# Fitting a nanobody to a CheX-like domain

A phenylalanine juts from a helix on our target, offering a greasy foothold on an otherwise rather acidic surface. The target is a chemotaxis phosphatase CheX-like domain-containing protein from Sulfuricurvum, and the binder is a 116-residue nanobody.

Target sequence: MLPIIVEAATNFFLHQIRLPYDFIDSTKKRTLFAYIDIETTNGEIHRAYIGCDPMLIQTIAEIFLGEDESDEQTLIDMLLETTNMIVGSAKVLAGELYETSLSIATPFLLSDEEVSAVQLDNSKCIGINGGEMTIALQRL

Starting nanobody: QLQLVESGGGLVQAGGSLRLSCTASGSVYRMGWFRQGPGKEREFVAYIFWRVGETYYADSVKGRFTISRDNAKNTLYLQMNSLKSEDTAVYYCAANDRVSPYFSVWGKGTRVTVSS

Structure prediction before any mutation:
Amino acid sequence: MLPIIVEAATNFFLHQIRLPYDFIDSTKKRTLFAYIDIETTNGEIHRAYIGCDPMLIQTIAEIFLGEDESDEQTLIDMLLETTNMIVGSAKVLAGELYETSLSIATPFLLSDEEVSAVQLDNSKCIGINGGEMTIALQRL
Amino acid sequence: QLQLVESGGGLVQAGGSLRLSCTASGSVYRMGWFRQGPGKEREFVAYIFWRVGETYYADSVKGRFTISRDNAKNTLYLQMNSLKSEDTAVYYCAANDRVSPYFSVWGKGTRVTVSS
Repeated sequence: MLPIIVEAATNFFLHQIRLPYDFIDSTKKRTLFAYIDIETTNGEIHRAYIGCDPMLIQTIAEIFLGEDESDEQTLIDMLLETTNMIVGSAKVLAGELYETSLSIATPFLLSDEEVSAVQLDNSKCIGINGGEMTIALQRL
Repeated sequence: QLQLVESGGGLVQAGGSLRLSCTASGSVYRMGWFRQGPGKEREFVAYIFWRVGETYYADSVKGRFTISRDNAKNTLYLQMNSLKSEDTAVYYCAANDRVSPYFSVWGKGTRVTVSS
């Protein structure tokens, strides 16, 4: 499942943001994380985490809102919407390429304490123009 | 606050075409069309991200309907071609003026009737 979400994320950056990406090791101290729960047809629940540094979120907000300098609540809302767009795209890819039906919930922001507890053993970090997106997946 | 005014509904023969319009009174993040057929739940038709122009369609209308916008008129369009009796519904314009996964502002709707 993680490869499908990563493909959706790379497509988002290539086609909507129109910036090149690389796979990297994370270097950012402050990252905002959202999660969204995914149910498979066999009843398994997976939690997808998407974390972005504020600079990357601001880049996304510039594309979608035309804002060069957004307040924190707008950046949080943009992260939640970005999470919804990427995982929604992953649902479409799963159905079309892998004949897998996914049900996705709504995204939620993690608190600072919850961020420190995110397990990154099943994760990828994507570098975009000096910003970072971390995608992690955990079976619940 | 943000207001939406639809127009362009009417009676059309199956296989025909119709164009709906929706004018917004202010800035929008995203606009779209929903519809509610007789005895049915309201369903998604199409939406567009206002600034980037990216579009999304329900499977039932792909290839037949085209969503578009005119920034100068602050107006959303839905071009409906190859209309079927199943397309008979009240069509609602929807929008939000801030980034959100949910539409928060709704028009009053315009009726489309497709006769066989």

All structures and binding effects here are computed, and none has been checked by experiment. Numbering is sequential along each chain, not by an antibody scheme.

Initially, binder residues Tyr29, Phe49, Arg51 and Val52 surround that phenylalanine, Phe64. Binder Arg30 and Arg98 form salt bridges to target Glu81 and Asp77, respectively. Every mutation is in the nanobody, and each mutant is built on and compared with the reference, the best design so far.

## Around target Phe64 and Glu81

Problem: Binder Phe49 rests on target Phe64 and Met85, while binder Pro101 grazes target Glu81 and Asn84. Is F49Y/P101L tolerated without loss of predicted affinity?

Solution: Yes, and predicted affinity improves greatly, making this the reference. Tyr49 keeps its packing and hydrogen-bonds to target Glu81, while Leu101 lies against target Glu81, Asn84 and Pro107. Both the added hydroxyl and the larger nonpolar surface may contribute.

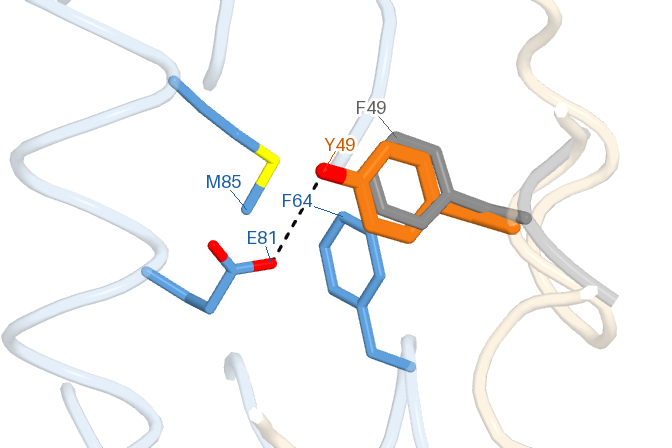
F49Y beside target Phe64, Glu81 and Met85, with the old side chain gray, the new one orange and target residues blue. Dashes in these pictures mark polar contacts in a single prediction; the text goes by what most predictions agree on, which may be fewer bonds.

Problem: Binder Tyr49 touches target Phe64, Glu81 and Met85, and binder Arg51 lies along target Phe64, Leu65 and Gly66. How would Y49L/R51G fare?

Solution: Likely far worse than the reference, with no reliable pose. Losing the ring, its hydroxyl and arginine's long chain probably removes too much contact.

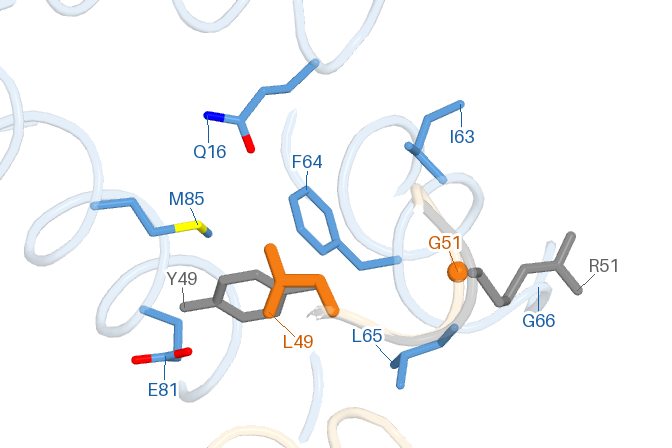
Y49L/R51G laid onto the reference pose, near target Phe64, Leu65, Glu81 and Met85.

Problem: Binder Tyr29 covers target Phe64 and Leu65 and hydrogen-bonds to Glu81. Binder Glu54 meets target Gln16, and binder Ser100 brushes target Glu81. Is Y29L/E54R/S100R predicted to bind more strongly or more weakly?

Solution: Much more weakly in the model, which finds no convincing complex. The lost hydroxyl or two bulky arginines could be responsible.

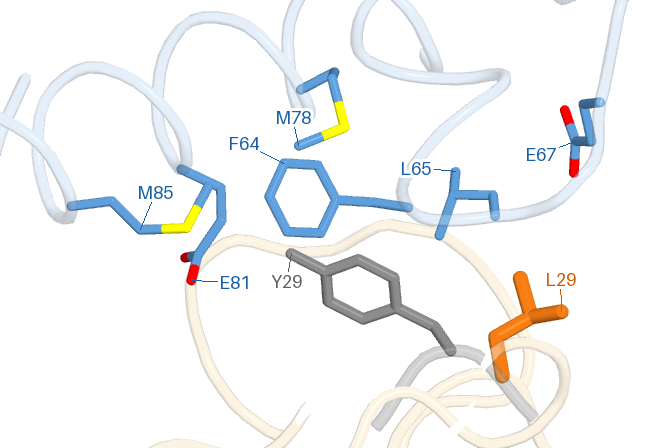
Y29L near target Phe64, Leu65 and Glu81.

Problem: Binder Arg51 flanks target Phe64. Binder Val99 nestles among target Leu65, Asp77, Met78 and Glu81, and its neighbor Ser100 skims that glutamate. What does R51H/V99H/S100R do to complex formation?

Solution: It is predicted to be strongly disfavored, and the nanobody's placement becomes uncertain. Histidine may fit valine's niche poorly, though the three effects cannot be separated.

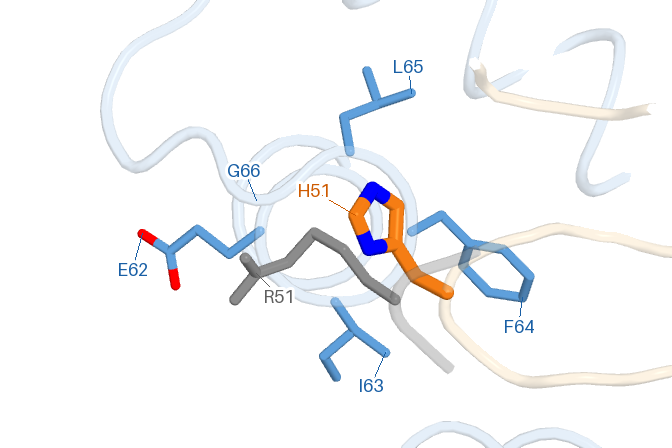
R51H beside target Phe64, Leu65 and Gly66.

Problem: Binder Tyr49 and Leu101 both engage target Glu81, while binder Ser104 has no regular partner. Does Y49F/L101P/S104D reduce predicted binding?

Solution: Yes, sharply, and no dependable pose emerges. Undoing the earlier gain probably explains much of this, leaving Asp104's role unknown.

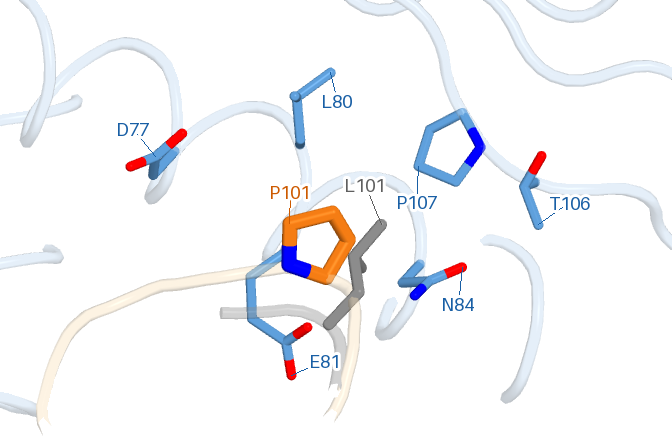
L101P near target Glu81, Asn84 and Pro107.

Problem: Binder Val52 touches target Ile63 and Phe64, binder Glu54 meets target Gln16, and binder Val99 fills the niche by target Met78. Is V52F/E54S/V99G a stronger or weaker predicted binder?

Solution: A much weaker one in the model, with no settled orientation. Phenylalanine may crowd one spot while glycine empties another.

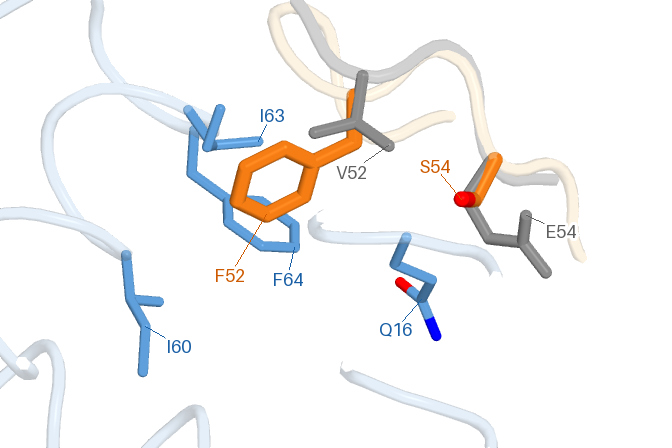
V52F/E54S laid onto the reference pose, near target Gln16, Ile63 and Phe64.

Problem: Binder Tyr49, Arg51 and Val99 together span target Phe64, Leu65, Met78 and Glu81. Is Y49L/R51G/V99A tolerated without loss of predicted affinity?

Solution: No, predicted affinity falls steeply and the pose is unresolved. Y49L/R51G already does this, so we learn little about alanine.

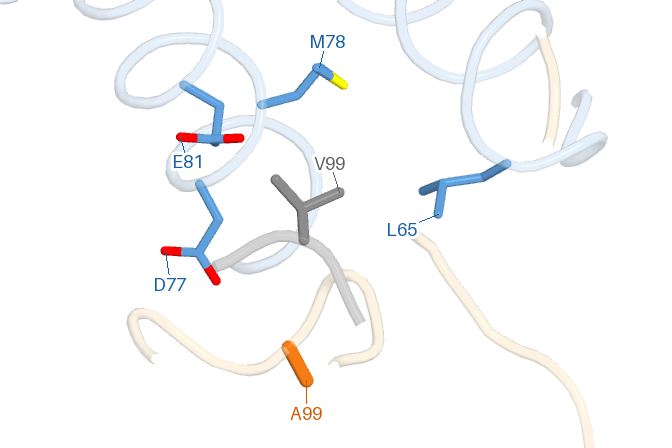
V99A laid onto the reference pose, among target Leu65, Asp77, Met78 and Glu81.

## The helix end at target Gly66

Problem: Binder Arg51 stretches across target Phe64, Leu65 and Gly66. How would R51D alone fare?

Solution: Likely far worse than the reference, with no trustworthy pose. Aspartate is short and negative, probably a poor match for a helix end flanked by target Glu62 and Glu67.

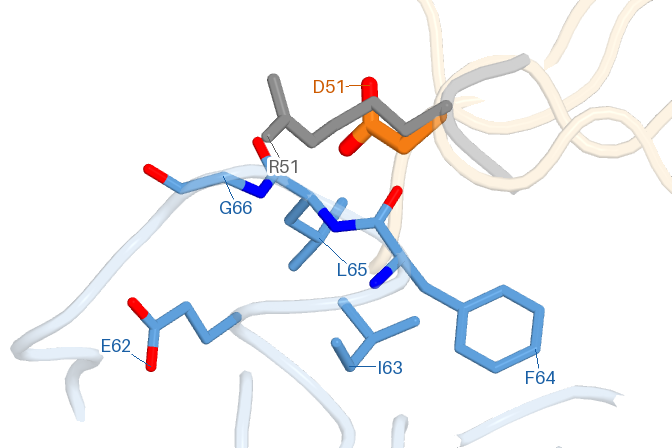
R51D laid onto the reference pose, beside target Glu62 through Gly66.

Problem: Tyrosine offers a broad ring to the same stretch that binder Arg51 covers. Is predicted binding stronger or weaker with R51Y?

Solution: Much weaker, by prediction. Tyr51 touches the same residues, although binder Tyr29 loses contact with target Phe64. The contacts hardly explain so large a drop, so arginine's charge or flexibility may matter.

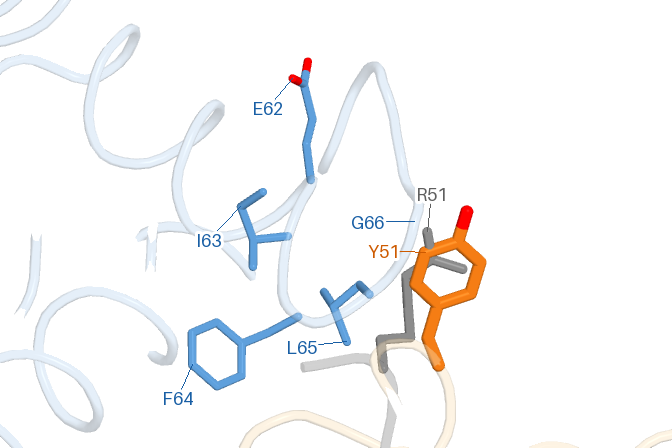
R51Y beside target Phe64, Leu65 and Gly66.

## The nanobody's third loop and its neighbors

Problem: In the reference, binder Asp97 and Arg98 have no consistent target partners, and binder Ser100 only grazes target Glu81. What does D97P/R98H/S100A do to complex formation?

Solution: It is predicted to be favored, and this mutant becomes the reference. His98 hydrogen-bonds to target Glu67 and leans on Thr74, while Pro97 and Ala100 make little or no contact. Binder Leu101 now reaches target Leu80, and binder Tyr102 hydrogen-bonds to target Thr106, suggesting that the whole loop sits better.

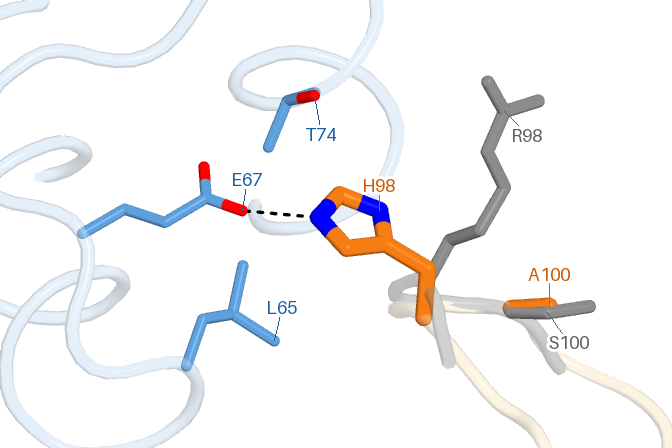
R98H/S100A with target Leu65, Glu67 and Thr74.

Problem: Binder Val52 contacts target Ile63 and Phe64, binder Tyr56 brushes target Gln16, and binder Tyr102 bonds to target Thr106. Does V52A/Y56D/Y102A reduce predicted binding?

Solution: Yes, greatly, leaving no credible pose. Reduced packing, a lost hydrogen bond and extra negative charge are all plausible causes.

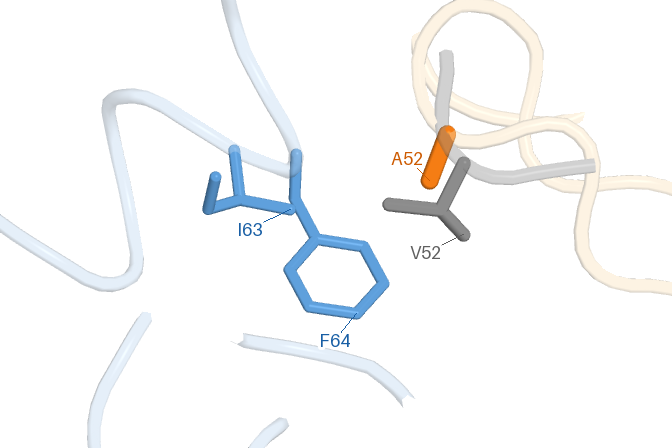
V52A beside target Ile63 and Phe64.

Problem: Binder Tyr29 presses against target Phe64, Leu65 and Glu81, hydrogen-bonding to the last. Is Y29M a stronger or weaker predicted binder?

Solution: A weaker one, as modeled. Methionine keeps the two hydrophobic partners but loses target Glu81. Binder Tyr49 regains a hydrogen bond to that glutamate, and binder His98 adds packing against target Glu67. However, binder Leu101 loses target Glu81 and Asn84, and binder Tyr102 loses its hydrogen bond. Tyrosine at 29 may therefore help position the third loop.

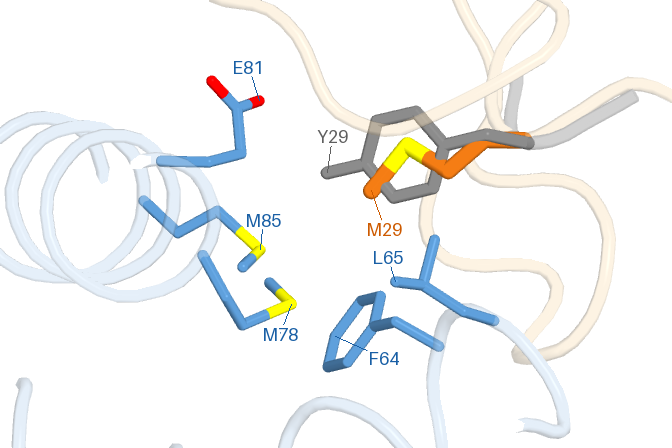
Y29M near target Phe64, Leu65 and Glu81.

Problem: Binder Tyr29 bridges target Phe64 and Glu81, and binder Val52 sits on target Ile63 and Phe64. Is Y29R/V52I tolerated without loss of predicted affinity?

Solution: No, the predicted loss is large, with no clear binding mode. Arginine may be unable to replace the ring despite the nearby acid, or isoleucine may be too bulky.

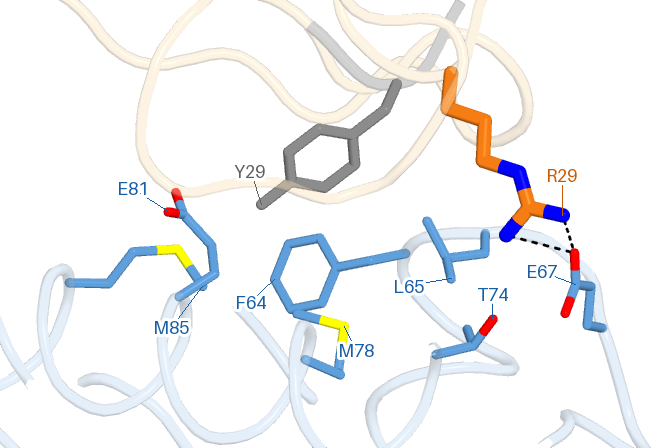
Y29R near target Phe64, Leu65, Glu67 and Glu81.

Problem: Binder Val99 is tucked among target Leu65, Asp77, Met78 and Glu81. How would V99Y fare?

Solution: Likely far worse than the reference. The nanobody cannot be placed reliably, probably because the ring overfills a valine-sized hollow.

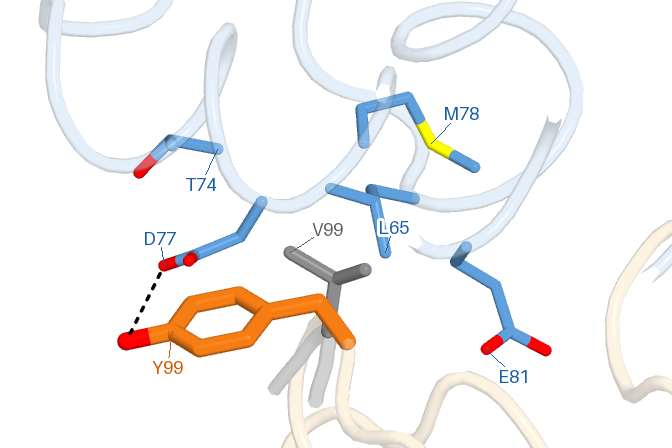
V99Y among target Leu65, Asp77, Met78 and Glu81.

## The rim at target Gln16 and Thr106

Problem: Binder Glu54 rests against target Gln16. Is predicted binding stronger or weaker with E54I?

Solution: Stronger in the model, so this becomes the reference. Ile54 keeps target Gln16 and adds Phe64, while binder Tyr49 recovers its hydrogen bond to target Glu81. A branched hydrocarbon probably suits the phenyl ring better than a carboxylate does.

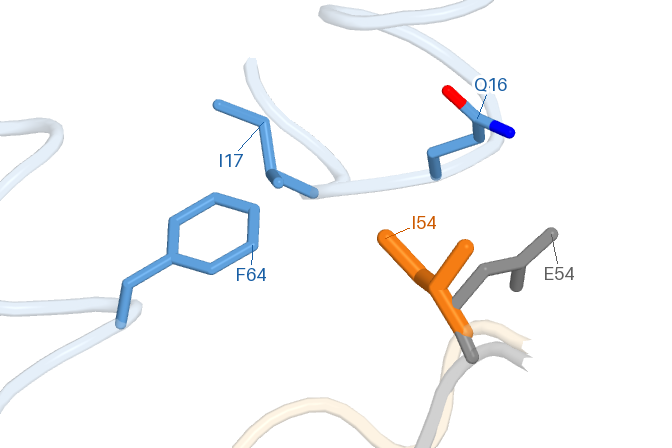
E54I beside target Gln16, Ile17 and Phe64.

Problem: Binder Tyr102 hydrogen-bonds to target Thr106. What does Y102D do to complex formation?

Solution: It is predicted to be disfavored. Asp102 makes no lasting contact, probably because it is too short to reach.

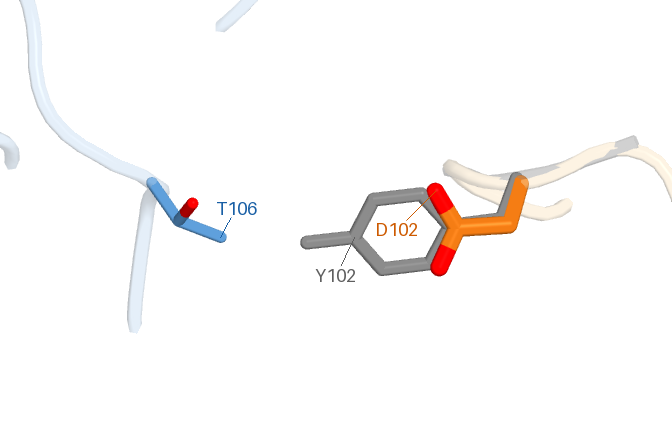
Y102D with target Thr106.

## What this target wants

The best design carries F49Y/E54I/D97P/R98H/S100A/P101L and is predicted to bind far better than the starting nanobody, with a confidently modeled interface.

Final sequence: QLQLVESGGGLVQAGGSLRLSCTASGSVYRMGWFRQGPGKEREFVAYIYWRVGITYYADSVKGRFTISRDNAKNTLYLQMNSLKSEDTAVYYCAANPHVALYFSVWGKGTRVTVSS

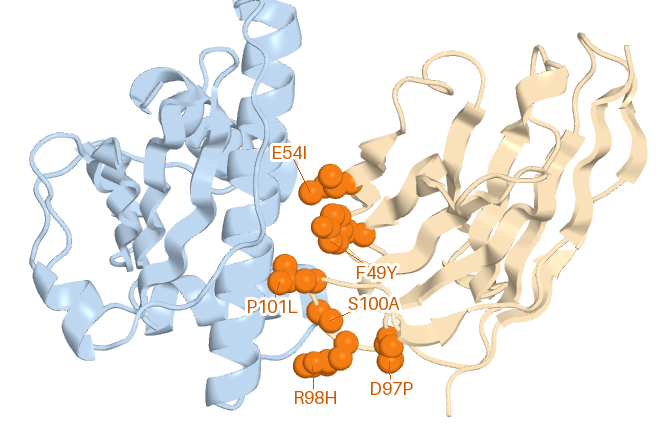
The final complex, with the target pale blue, the binder pale orange and side chains that differ from the start as orange spheres.

The predictions favor a nonpolar collar around target Phe64, built from binder Tyr29, Tyr49, Val52, Ile54 and the long chain of Arg51, which also hydrogen-bonds to the backbone of target Ile63. Tyrosines suit positions 29 and 49, apparently because they both pack there and hydrogen-bond to target Glu81, the salt-bridge partner of binder Arg30.

In the third loop, the predictions favor a compact valine at 99 and leucine at 101, with His98 and Tyr102 hydrogen-bonding to target Glu67 and Thr106. Binder Lys62 adds a salt bridge to target Glu96, although no mutant tests its value.

The single mutations give the clearest predicted warnings: avoid an acid or a tyrosine in place of binder Arg51, a large ring at 99, and replacements that give up the hydrogen bonds of binder Tyr29 or Tyr102.